User: How does a small protein grip a site where exposed hydrocarbon lies beside polar and charged groups? The target is an ApeA N-terminal domain-containing protein from Gammaproteobacteria, and the binder has 94 residues.

Target sequence: MTPTEVSEWSKFCKLESSYGFASFGFHPSATHGDAYRFGARYSLTADLSTVAINGRTQNTSDGYAQLMKTVMAWGVVESYFSLHNIKIGHPIQRNLHLVPHYDVVKLTSLKSKLNNQQCFKFFTELKLHVNSSHQLAISDYLANPLGSYDVSYLFSAIRHVFAHGILTPHTGKVVPKVTVRICKVLIEFFLDIVSDEFGKKVRLHSNYASI

Starting binder: GDSYVVTVRWKMNDDPEQEVVVEFDDAILADTLFTNLIRAGQVTAADAKKSDTFNFDVTLVRNLASGRRTRSRFTLEEAGGKIVSQKRYPDEDI

Advisor: It has to cover the greasy patches without stranding polar groups away from water. Here, binder strands and a helix meet a largely helical target surface. All structures and binding effects in this discussion are computed, not observed. The binder residues we discuss are numbered below 60, and the target's above 90.

User: Binder V22, on the second strand, touches target P100. Summarise the binding consequence of V22R.

Advisor: Enhanced binding is predicted, so this becomes the best design so far, the basis and benchmark for later mutants. Arginine keeps P100, reaches L96 and hydrogen-bonds to its backbone. Its long stem and polar tip probably both contribute.

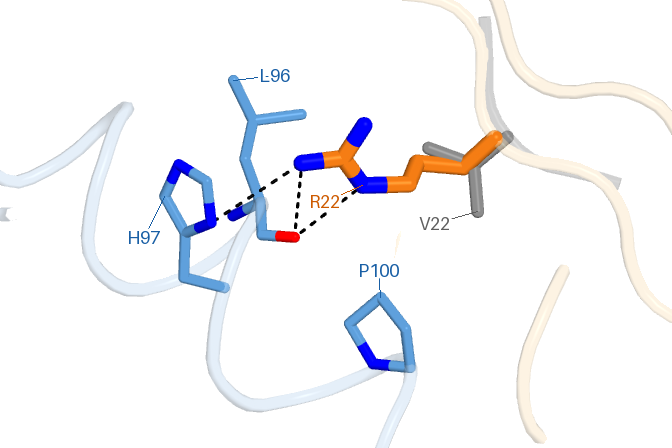
V22R near L96, H97 and P100, with the old side chain gray, the new one orange and target residues blue. Here and below, any dashes link polar atoms that lie close in one sampled model; the text follows the consensus of the predictions, so the two can differ.

User: R22V/N36H/T44Y reverses that swap and alters the helix, where N36 hydrogen-bonds to N95 and S148 and T44 grazes P91 and I92. Does the modelled complex tighten or loosen?

Advisor: It loosens greatly in the model. No reliable arrangement emerges, and the blame cannot be divided among the swaps.

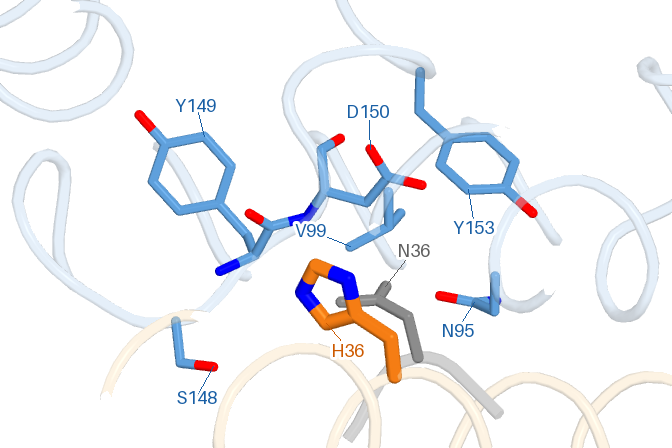
N36H with target residues including N95, S148 and D150.

User: Strand residue V8 touches L96, while on the helix A40 meets P91 and I92, and V43 meets S133. Does V8Y/A40I/V43Q strengthen or weaken the complex?

Advisor: The prediction is that it weakens it. The binder docks differently, with Y8 on P100, I40 against N95, V99 and P100, and Q43 brushing N95. The added bulk may not fit the original arrangement.

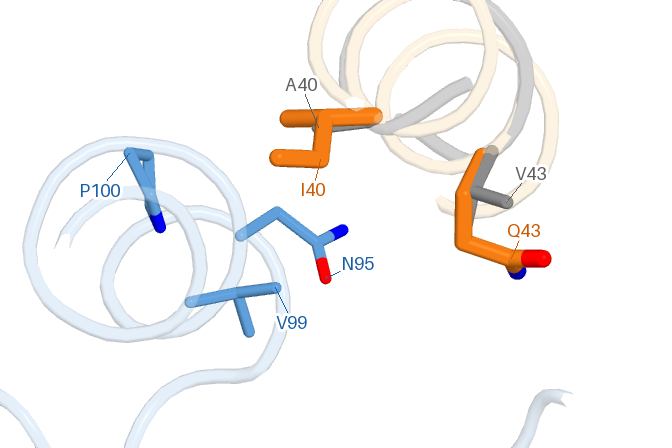
A40I and V43Q near N95, V99 and P100, with the old binder laid onto the new pose.

User: R22 and N36 make the hydrogen bonds described, and R39 touches L136 and forms a salt bridge with D140. Does R22N/N36T/R39L reduce affinity?

Advisor: Yes, predicted affinity falls. N22 only skims L96 and P100, T36 bonds to N95 but not S148, and L39 trades the salt bridge for contact with A137 and Y153. Any of these losses could matter.

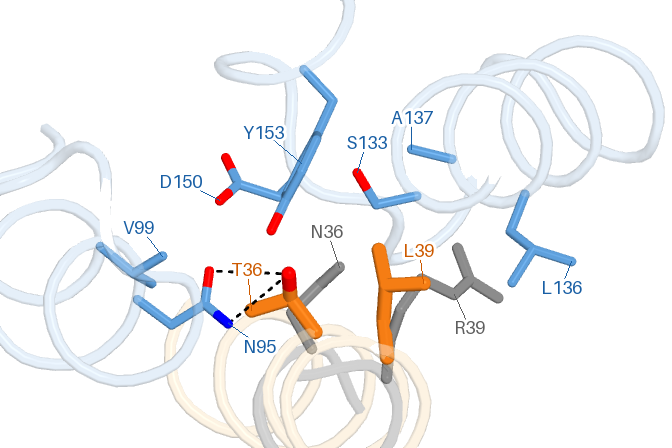
N36T and R39L with target residues including N95, L136 and D150.

User: I28, on the helix, rests against V104. What consequence does I28L have?

Advisor: Modelled binding becomes weaker. Leucine leaves V104 for L107 and S148, while binder T32 gains contacts with S148 and D150. Isoleucine's shape may suit V104 better, though the contacts leave the cause unclear.

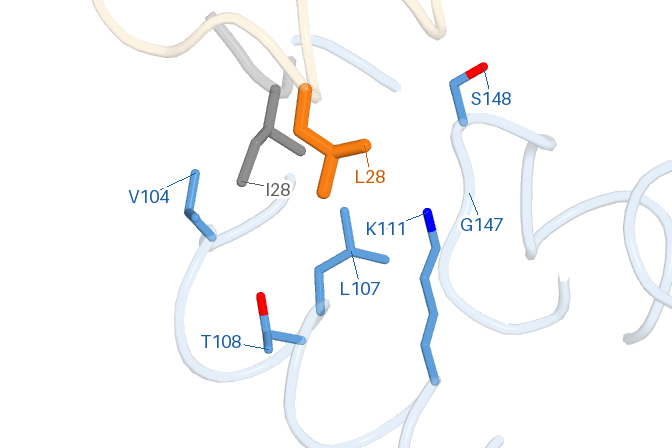
I28L with target residues including V104, L107 and S148.

User: A40 sits against P91 and I92. Should I expect A40N to boost binding?

Advisor: No, expect a large decline. Asparagine hydrogen-bonds to N95, Y153 and the P91 backbone, but leaves I92, and binder N36 loses its backbone bond to N95. The new bonds apparently cannot repay crowding a tight spot.

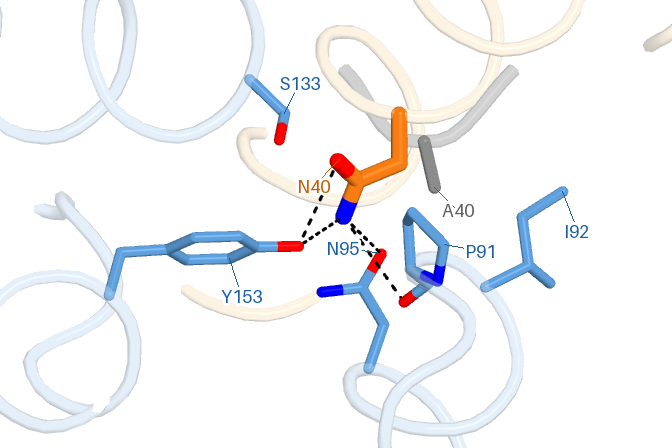
A40N with target residues including P91, I92, N95 and Y153.

User: Loop residue D26 touches V104. What does D26N mean for binding?

Advisor: Essentially unaltered binding is predicted, and D26 stays. Asparagine only grazes V104, and the negative charge seems dispensable.

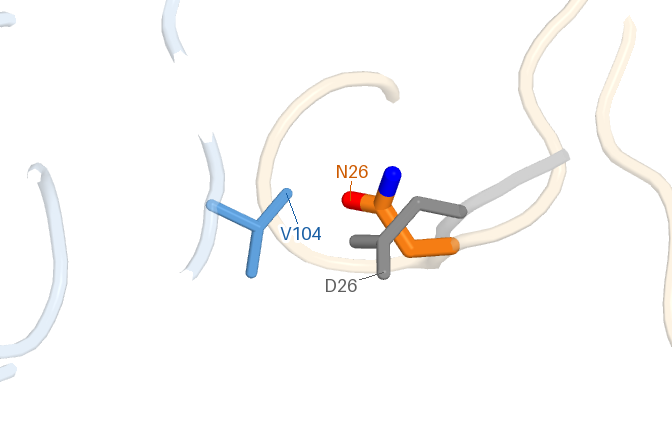
D26N beside target V104.

User: W10, on the first strand, covers I92 and L96. Does W10A tighten or loosen the complex?

Advisor: The computed complex loosens sharply. Alanine makes no lasting contact, the binder shifts, and T32 leaves V99. The broad tryptophan ring probably anchors the binder by shielding those greasy side chains from water.

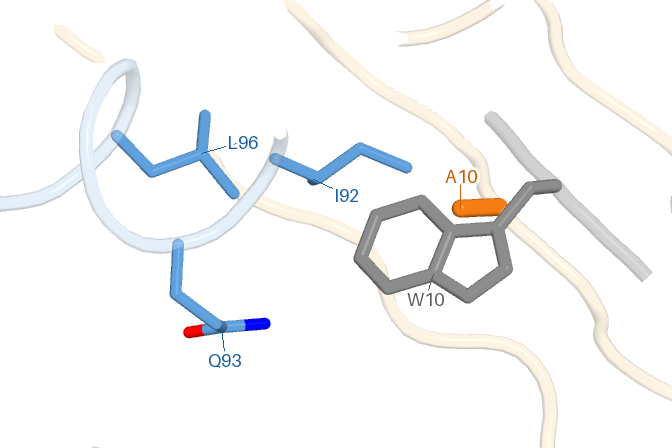
W10A near I92, Q93 and L96.

User: Returning to A40, against P91 and I92, does A40F strengthen or weaken the complex?

Advisor: It weakens it greatly in the prediction. Phenylalanine keeps both partners and binder T32 and N36 gain contacts, but V8 loses L96 and W10 loses I92 and L96. The ring seems to wedge the strand away. With A40N, this suggests that space is limiting, whatever the polarity.

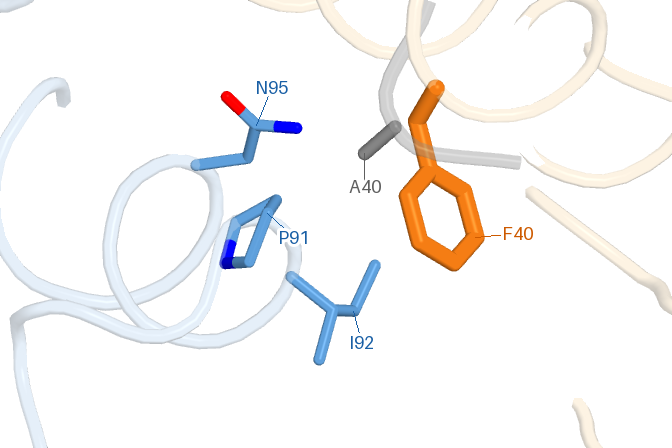
A40F near P91, I92 and N95.

User: Helix residue L33 now contacts N95 and V99. Does L33M reduce affinity?

Advisor: Yes, predicted affinity drops steeply. Methionine exchanges V99 for L96, while binder V8 and L37 lose L96 and F56 loses I92. The longer, unbranched chain may displace its neighbours.

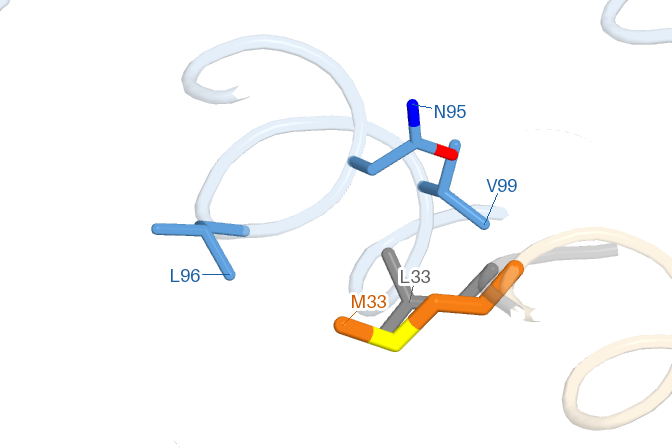
L33M near N95, L96 and V99.

User: F24 touches P100, D26 touches V104, and L29 meets Y102 and V104. What follows from F24Y/D26Y/L29F?

Advisor: Computed binding becomes much weaker. The model finds no dependable placement, so crowding by the larger rings is only a guess.

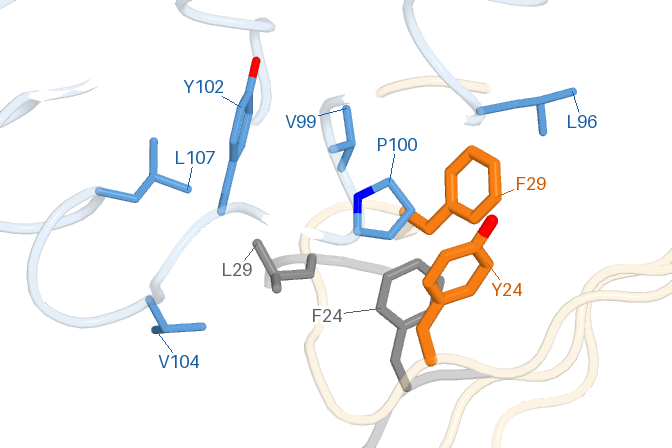
L29F and F24Y near P100, Y102 and V104, with the mutant laid onto the earlier design's pose.

User: Strand residues V20 and F56 touch L96 and I92 respectively, and loop residue D25 has no lasting partner. Should I expect V20A/D25S/F56I to boost binding?

Advisor: Yes, a boost is predicted, and all three swaps carry forward in the best design so far. A20 and I56 keep the same partners, and S25 still has none. Smaller side chains might ease packing, but the contacts neither explain the gain nor single out a swap.

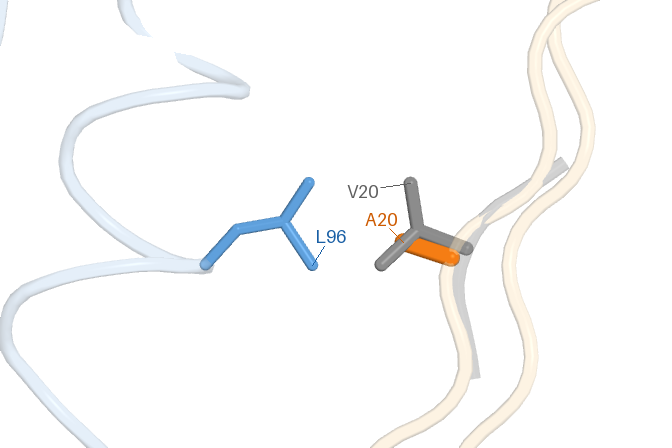
V20A beside target L96.

User: F24 lies against P100. How does F24Y alone affect binding?

Advisor: Predicted binding is about the same, so F24 stays. The binder shifts: Y24 has no steady partner, R22 loses packing against L96 and P100, and D26 leaves V104. Meanwhile V43 reaches P91 and D47 hydrogen-bonds to N131, which may compensate.

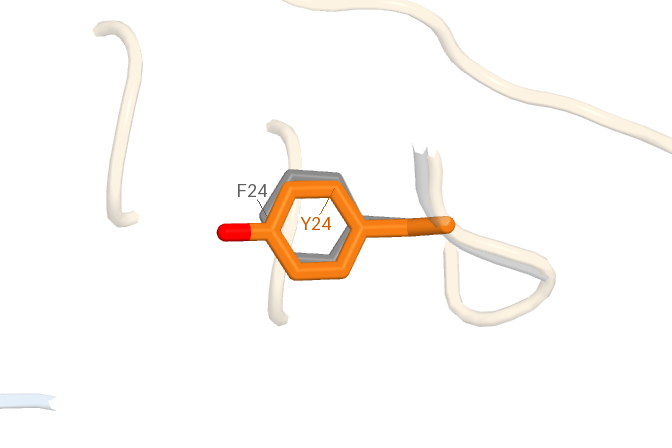
F24Y, with the old binder laid onto the new pose and no target residue close enough to draw.

User: Does F24I, at that same P100 contact, tighten or loosen the complex?

Advisor: It loosens the modelled complex. Isoleucine makes no steady contact, and binder T35 leaves S148. Tyrosine also lost P100 without a clear penalty, so the aromatic ring may matter more than that contact.

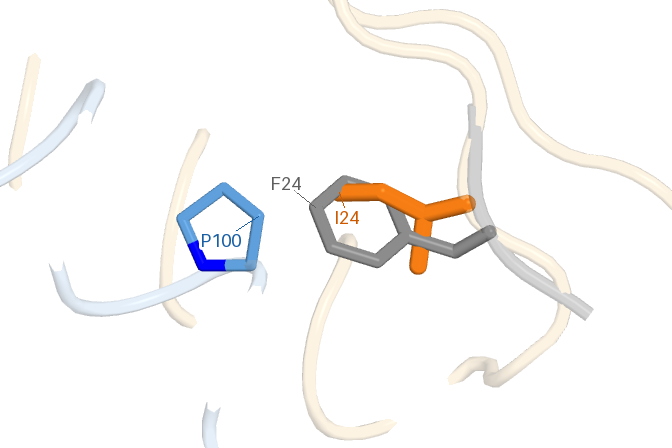
F24I beside target P100.

User: W10 covers I92 and L96, R22 holds L96 and P100, and L33 meets N95 and V99. Does W10Y/R22F/L33E strengthen or weaken the complex?

Advisor: It is predicted to weaken it severely. No trustworthy complex forms in the model. Placing glutamate's charge in a greasy patch could be costly, but its effect is not isolated.

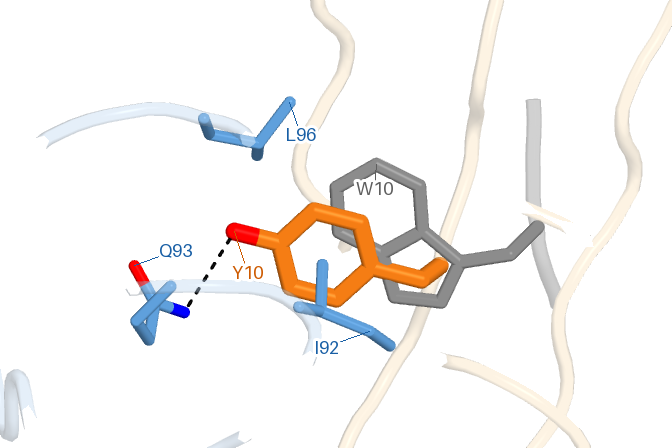
W10Y near I92, Q93 and L96.

User: Helix residue L37 contacts I92, N95 and L96. Does L37F reduce affinity?

Advisor: Yes, computed affinity falls a long way. Phenylalanine keeps N95 and L96 but misses I92, while V8 loses L96 and T32 loses V99. The rigid ring probably disturbs a close fit.

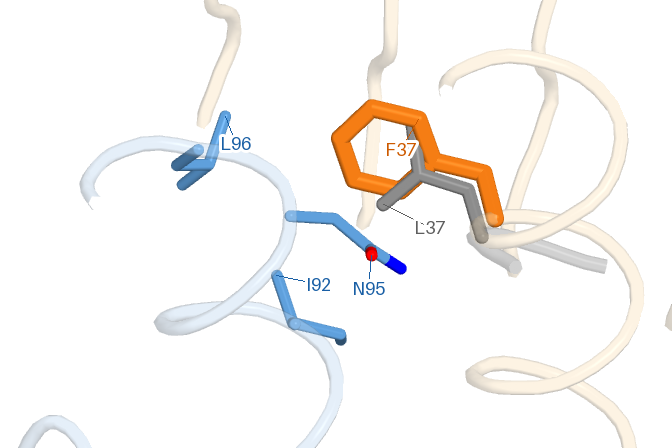
L37F near I92, N95 and L96.

User: R22 lies along L96 and P100 and bonds to the L96 backbone. What consequence does R22F have by itself?

Advisor: Predicted binding becomes far weaker. The ring touches both residues but cannot donate the hydrogen bond. Binder V8 and A20 also lose L96, and T32 loses V99. This position seems to need reach and a donor together, which valine and asparagine also fail to combine.

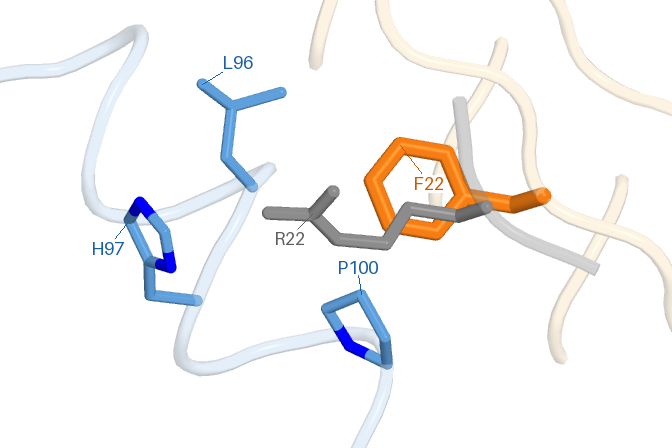
R22F near L96, H97 and P100.

User: T35, on the helix, touches S148. Should I expect T35H to boost binding?

Advisor: Yes, the model predicts a boost, and H35 is kept. Histidine hydrogen-bonds to D140 and the S148 backbone, and lies against S148 and Y149. Its polar ring probably bridges groups that threonine is too short to span.

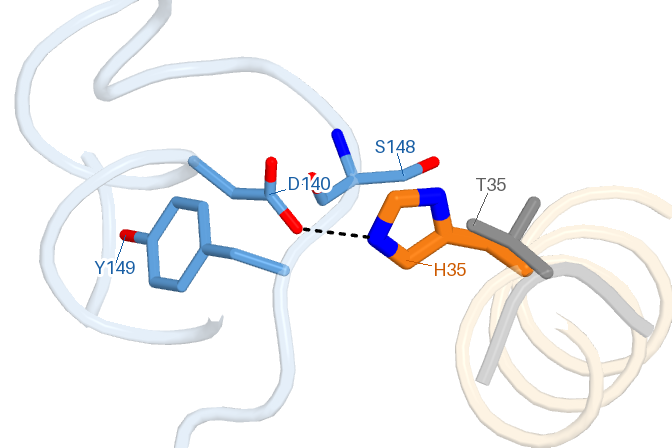
T35H near D140, S148 and Y149.

User: Which design comes out best overall?

Advisor: The one carrying V20A/V22R/D25S/T35H/F56I. It is predicted to bind far better than the starting design, and its interface is modelled with confidence.

Final binder: GDSYVVTVRWKMNDDPEQEAVREFSDAILADTLFHNLIRAGQVTAADAKKSDTFNIDVTLVRNLASGRRTRSRFTLEEAGGKIVSQKRYPDEDI

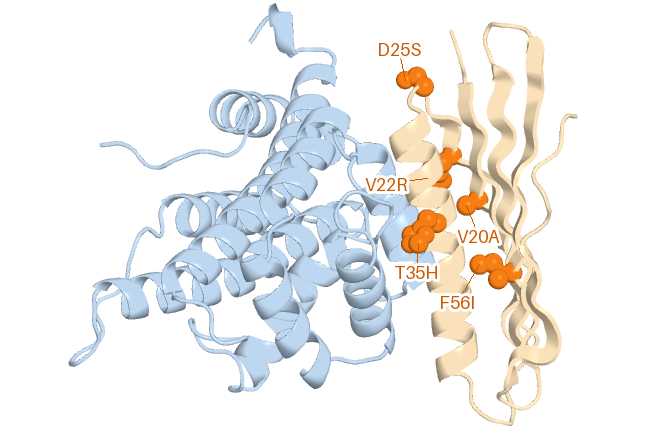
The final complex, with the target pale blue, the binder pale orange and side chains that differ from the start as orange spheres.

User: What does this target want from a binder?

Advisor: The predictions favor a closely fitted nonpolar centre over target I92, L96 and V99: broad tryptophan at binder position 10, leucines at 33 and 37, and little alanine at 40. Alongside, they favor an aromatic ring at 24 and isoleucine at 28, with smaller residues at 20 and 56 supported only as part of a combined change.

Around that centre, they favor polar side chains that reach specific partners: R22 to the L96 backbone, and H35 to D140 and the S148 backbone. N36 against N95 and R39 against D140 persist, though neither is tested alone.

They argue against shrinking W10, enlarging A40 or L37, substituting methionine for L33, and removing the hydrogen-bond donor at 22. A new contact appears to be a poor bargain when it disrupts the packing around I92 and L96.